The target is a zinc finger CGNR domain-containing protein from Streptomyces, possibly a single domain of it: MDFDFVSDHLALDFAGTLSWRTTDRVDLLTAPADLARWVHRSGLSEEPPKVTAAMFRTAVELREAVYRAAASVPDGTRADPADLALIRRTAQHPGVVPQLWAIGEVRRSGDLTQVLASLAVAASDLLGTAERHHIRVCARPNCTRLFLDRSRAASRRWCDKLRCGSSANSAAYRRRRQTRQP

The starting binder is a nanobody, numbered sequentially along its chain: QVQLVESVGGLVQPGDSLRLSCAASGPTRSIRSTAWFRQVPGKEREFVSHISRSGSTNYADSVEGRFTISRDSAKRTVYLQMNTLAPEDTAAYYCAASEAYFGNAYNLDFYDSWGQGTLVTVSS

Predicted complex (target, then binder):
Amino acid sequence: MDFDFVSDHLALDFAGTLSWRTTDRVDLLTAPADLARWVHRSGLSEEPPKVTAAMFRTAVELREAVYRAAASVPDGTRADPADLALIRRTAQHPGVVPQLWAIGEVRRSGDLTQVLASLAVAASDLLGTAERHHIRVCARPNCTRLFLDRSRAASRRWCDKLRCGSSANSAAYRRRRQTRQP
Amino acid sequence: QVQLVESVGGLVQPGDSLRLSCAASGPTRSIRSTAWFRQVPGKEREFVSHISRSGSTNYADSVEGRFTISRDSAKRTVYLQMNTLAPEDTAAYYCAASEAYFGNAYNLDFYDSWGQGTLVTVSS
């Protein structure tokens, strides 16, 4: 599995790097290099940042705090104060600053601390405002992907319509995983 | 992983039109923009056109007014309508897609997925 950015919110895509959390637990962040690649793919930094083993563990802790806090909204549960505190502390550092070089040309570059601060700020703006009410869990059984439903009718049911939304695609995907296709 | 497949290009005469398509498969919900680039042998790949998720378009100066980029979201396909073709338009044409929330559409490193390319030849 490779990174996908289907959640329509940067912080929820970060949280989505661990998927199928109650079953297969597919984590796409297995090493510092994976996180550097994700950051580059997200556009938070044009150059992949350097990531030490200690920074990688901190990033994973932040991801899990963001996931738990975001999931608490559709679950109707109280967020853990420790998770909120981690998000708050991380957001206090300087974030990645956009550099406007020309109309239509913006460049971004930052170290991992700046990247994590930007992610924590994005999570804070989502969870601390009315936008939180649009957080949904994918309707496919056992998919734990969170996404932001920006549709006018509040009608988005799946994180990715082709992967999780088609009855044929959903059933075929489940059968392939159950049959252990090589 | 997003995969991109260009339509077959072709050999055309100066002044002709040709329409290229770029069909996307995989988790296409993650695509935030799509572009066309082209490459003349021995030169660097150069920007042709770009379309964002919102439908905003950009064009290289050399093709503006002659080329039109468009998207059919239901078919998961992006098109490049090329009108008034000239010998200078002869190149391998590549479609590319980015999943990034931020970045420079003119920069090759912005794009995460690339098609294999298709040759367009405008006779001289």

The site spans the target's loop from F3 to H9, helix residues L10 and D13, the stretch from H40 to E46, and a strand from E105 to R108, with R156 and L162 also in reach. The nanobody meets it mainly through CDR1 and CDR3. All structures and binding outcomes here are computational estimates, and none has been measured. Each variant is compared with the parent, the best design up to that point.

## S30T

What happens when CDR1 gains a methyl group through S30T? Binding is predicted to diminish sharply. The parent's serine rests against target F5, but the variant has no reliable pose. Branching may be awkward here, though the contacts cannot confirm it.

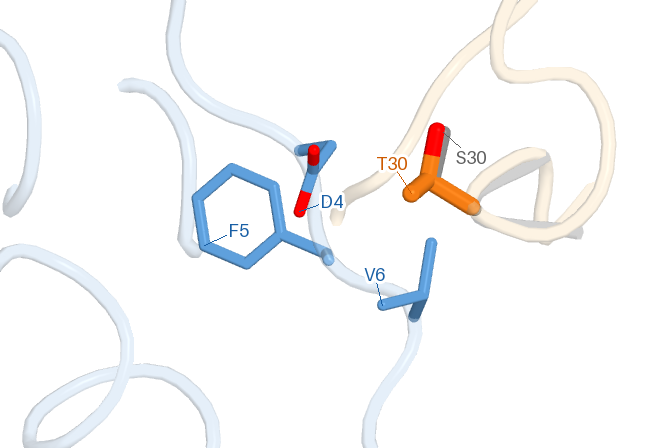
S30T is overlaid on the parent's pose near target D4, F5 and V6, with the old side chain gray, the new one orange and target residues blue. Here and below, any dashes link polar atoms that lie close in one sampled model; the discussion ignores those that don't recur across predictions.

## A100V

How does A100V fare in CDR3? It underperforms in silico. Alanine sits against target S42, and with valine the complex cannot be placed with confidence. There may be little room for a branched side chain.

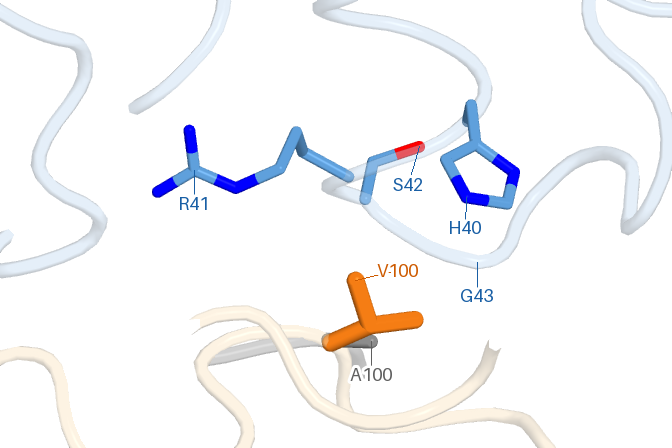
A100V is overlaid on the parent's pose beside target H40, R41, S42 and G43.

## S30Y

What does an aromatic ring do in S30Y? It is expected to reduce affinity. Tyrosine could in principle stack on target F5, which serine touches, but no dependable pose emerges. Since the smaller threonine does more harm, bulk alone cannot explain the preference for serine.

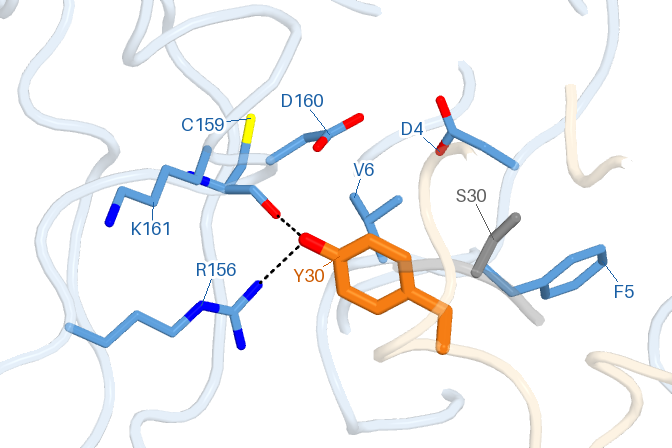
S30Y is shown with target residues including F5, R156 and D160.

## F102V

How does F102V, at the heart of CDR3, affect the design? It underperforms badly in silico, leaving the pose uncertain. Phenylalanine lies against target L10, G43, L44 and R108. Valine is also hydrophobic, but is probably too short to span that patch.

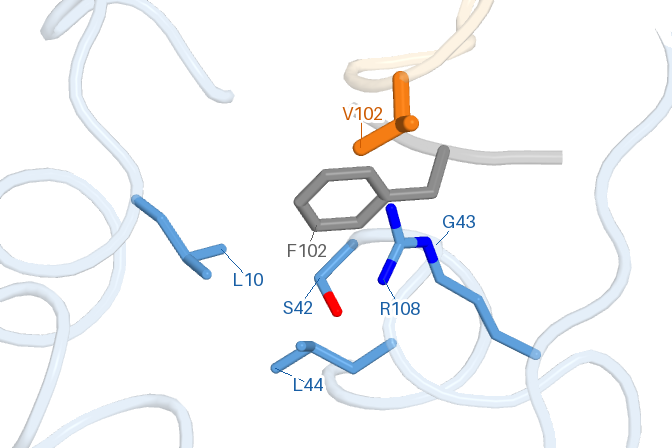
F102V is shown with target L10, S42, G43, L44 and R108.

## A100L

What follows from the longer side chain of A100L? Predicted binding diminishes, and the binder's placement becomes doubtful. Leucine, like valine, is larger than the alanine that touches target S42, so both results suggest limited space in this parent.

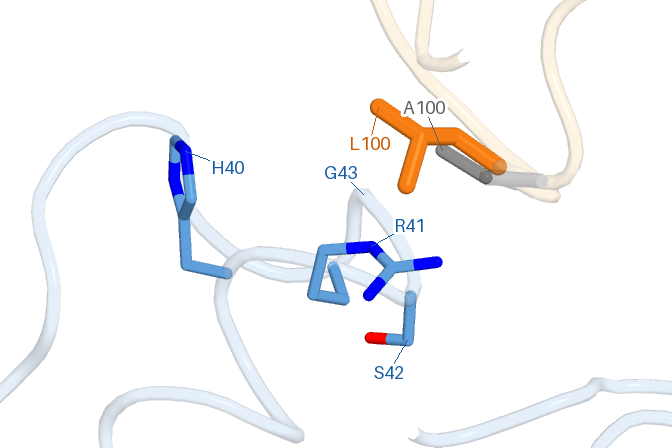
A100L is shown beside target H40, R41, S42 and G43.

## N107Y

What is the effect of N107Y, further along CDR3? A large reduction in affinity is expected. Asparagine only grazes target E46, yet the tyrosine variant yields no trustworthy pose. So light a contact does not explain the loss, and the ring may instead disturb the loop's shape.

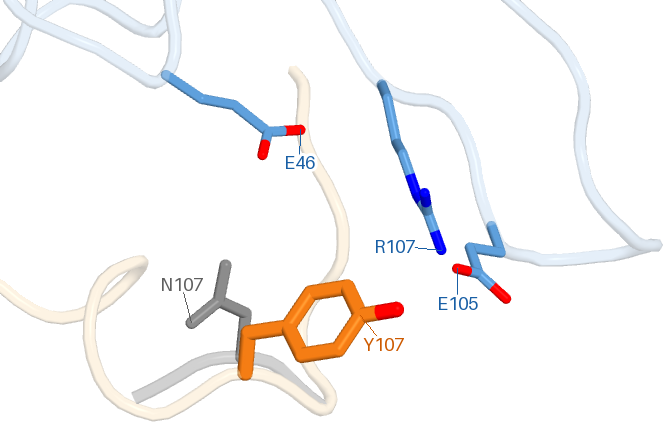
N107Y is overlaid on the parent's pose near target E46, E105 and R107.

## G103V

What happens when G103V gives a CDR3 glycine a side chain? It is predicted to boost binding greatly, and the variant becomes the parent. Glycine only brushes target V106, and valine makes no consistent contact with the target at all.

The changes lie elsewhere. Binder P27 now meets target L162, binder N58 hydrogen-bonds to the backbone of target G104, and binder Y101 packs against target D8, while binder A100 leaves target S42. Valine allows fewer backbone conformations than glycine, so it may steady CDR3 in a shape that seats the whole nanobody better.

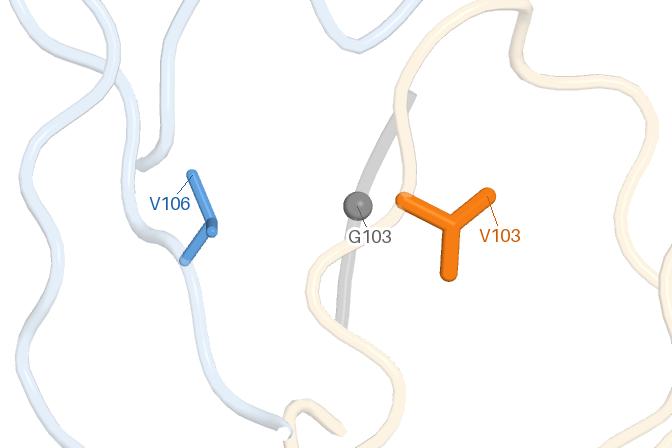
G103V is shown with target V106.

## D109S

How does removing a CDR3 charge with D109S play out? The variant outperforms in silico and is carried forward. Aspartate hardly reaches target H40, whereas serine hydrogen-bonds to it. Binder N107 also gains a hydrogen bond to the backbone of target E46, although binder F102 loses its backbone bond with target S42. A small hydroxyl side chain seems well placed for the histidine.

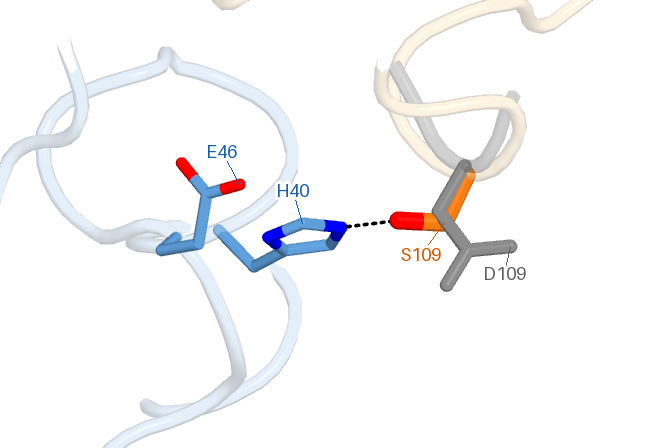
D109S is shown with target H40 and E46.

## P27S

What comes of P27S in CDR1? Predicted binding is essentially unchanged, so the parent keeps proline. Packing against target L162 gives way to a hydrogen bond with target D160, apparently an even exchange.

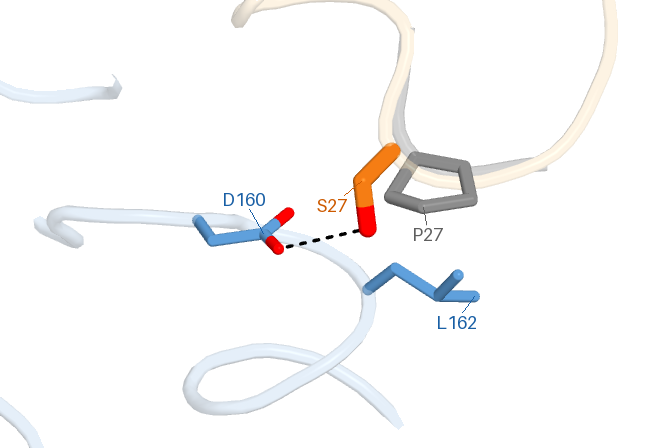
P27S is shown with target D160 and L162.

## F102D

How does the design respond to the charge of F102D? Binding is predicted to diminish steeply, and no convincing pose remains. Aspartate could in principle pair with target R108, but phenylalanine also covers target L10, G43 and L44. Together with the valine result, this suggests a need for a broad nonpolar surface.

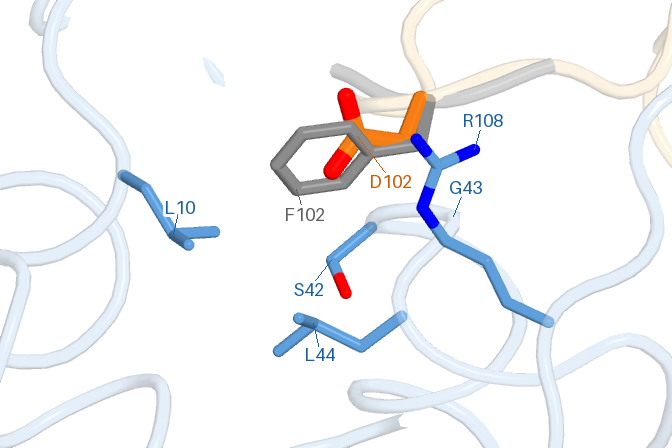
F102D is overlaid on the parent's pose among target L10, S42, G43, L44 and R108.

## E99Y

What happens when E99Y exchanges a CDR3 acid for a ring? It is expected to enhance affinity, and the variant becomes the new parent. Glutamate packs against target F5 and forms a salt bridge with target R41. Tyrosine keeps only the F5 contact, while binder S30 gains a hydrogen bond to the backbone of target D4. An aromatic partner may suit F5 well enough to outweigh the lost bridge, especially as binder D112 also pairs with R41.

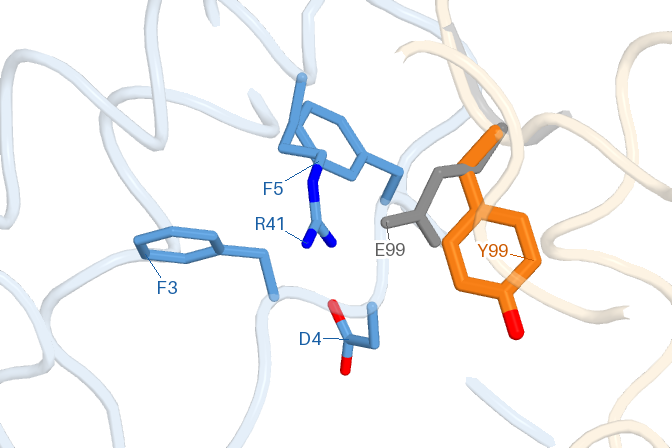
E99Y is shown with target F3, D4, F5 and R41.

## N104Y

How does N104Y, in the middle of CDR3, compare with the parent? It underperforms by a wide margin in silico. Asparagine packs against and hydrogen-bonds to target E46 and E105. Tyrosine instead bonds to the backbone of target G43, E46 and R108, and lies against G43, E46 and R107.

Binder A100 regains target S42 and binder Y101 bonds to the backbone of target L10, but binder S109 loses its backbone bond to target H40 and binder F110 leaves target G43. The ring appears to shift the loop, and its new contacts seem not to make up for an amide that links two glutamates.

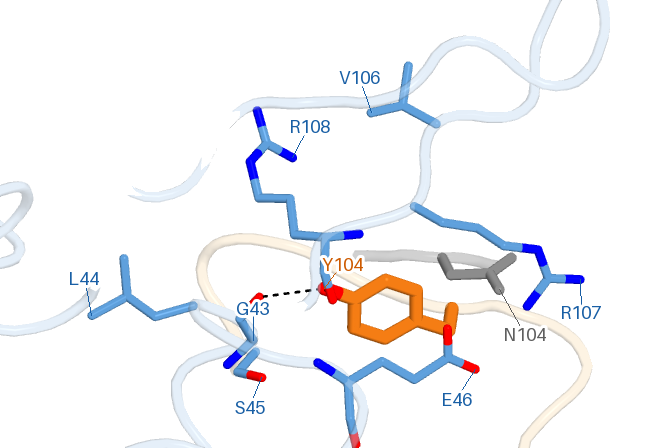
N104Y is shown with target residues including G43, E46, R107 and R108.

## S109E

What does a longer, acidic side chain bring in S109E? Affinity is expected to fall. Serine hydrogen-bonds to target H40 through both backbone and side chain, while glutamate only skims it, much as aspartate does. Binder F102 picks up packing on target L10, apparently too little to compensate.

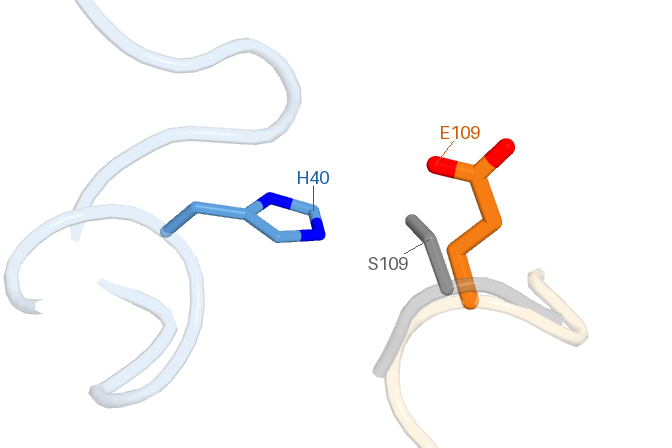
S109E is shown with target H40.

## S109Y

What if the hydroxyl sits on a ring, as in S109Y? This is predicted to diminish binding substantially. The backbone bond to target H40 survives, but the side-chain bond goes, probably because the hydroxyl now lies too far out. Binder N104 also loses its hydrogen bond and packing with target E105, which may account for the size of the drop.

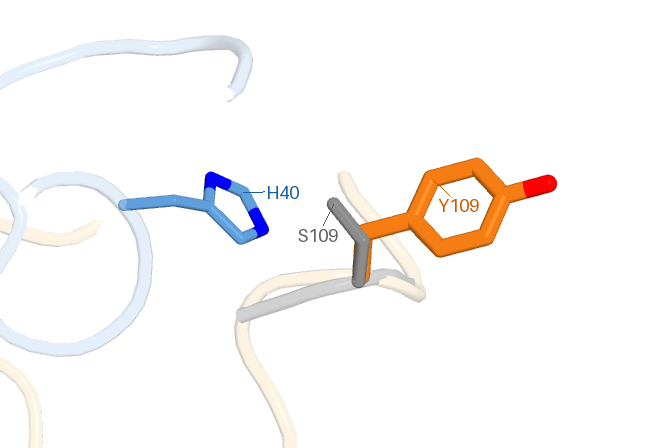
S109Y is shown with target H40.

## S109K

How does a positive charge fare in S109K? The variant underperforms in silico. Lysine retains the backbone bond to target H40 and adds a salt bridge with target E47, but lacks serine's side-chain bond to the histidine. Aspartate, glutamate and tyrosine lack it too, which points to that bond as serine's advantage.

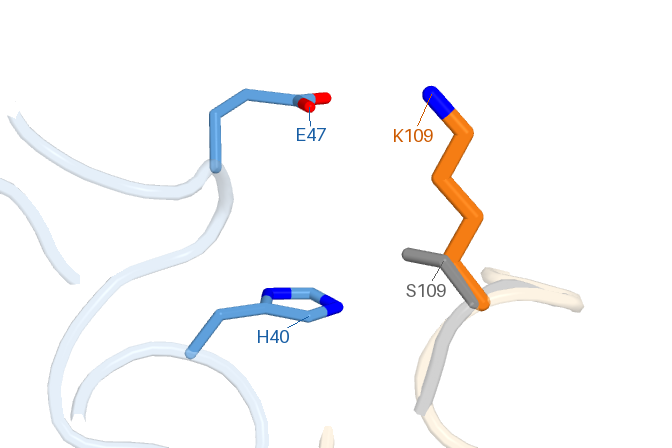
S109K is shown with target H40 and E47.

## Y101K

What results from Y101K, which puts a CDR3 lysine near target D8 and D13? Expected affinity drops heavily, and the pose is no longer reliable. Tyrosine packs against target F5, D8, H9, L10 and D13. It hydrogen-bonds to D13 and to the backbone of D8 and H9, and its own backbone pairs with that of target S42. A flexible lysine probably cannot replace this combination of flat surface and precise bonding, even with acids nearby.

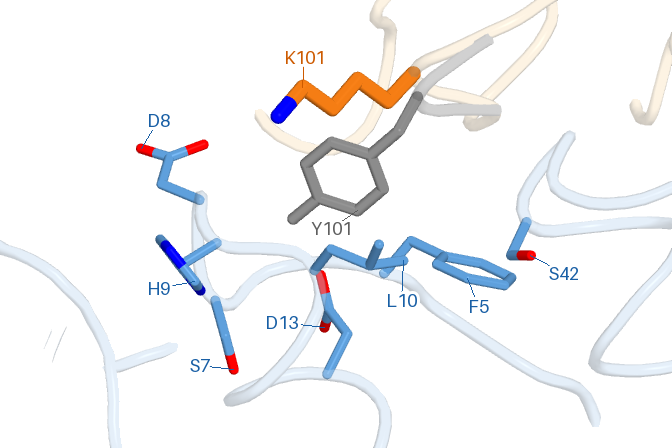
Y101K is overlaid on the parent's pose among target residues including F5, D8, H9, L10 and D13.

## What the target favors

The best design carries G103V, D109S and E99Y, has a confidently modelled interface, and far outperforms the starting nanobody in silico: QVQLVESVGGLVQPGDSLRLSCAASGPTRSIRSTAWFRQVPGKEREFVSHISRSGSTNYADSVEGRFTISRDSAKRTVYLQMNTLAPEDTAAYYCAASYAYFVNAYNLSFYDSWGQGTLVTVSS

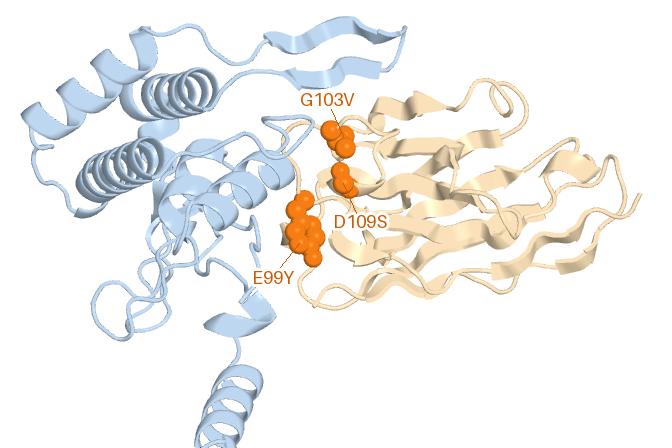
The final complex has the target in pale blue, the binder in pale orange and the side chains changed from the start as orange spheres.

The predictions favor an aromatic core in CDR3: binder Y101 against the target's F5 to D13 region, F102 against target G43, L44 and R108, and Y99 on target F5. They favor valine over glycine at binder position 103, probably for loop shape.

Around this core, compact polar residues do best. Binder S30 bonds to the backbone of target D4, N104 links target E46 and E105, N107 bonds to target E46, and S109 holds target H40. Binder R29, R32 and R53 form salt bridges with target D8, R32 also with D13, and binder D112 with target R41, although no variant tests these residues. Binder position 27 accepts proline or serine.

The predictions argue against replacing the rings at binder positions 101 and 102 with smaller or charged residues, and against enlarging positions 30, 100, 104, 107 and 109. A new salt bridge or extra packing is not expected to help if it costs the hydrogen bonds to target H40 or E105.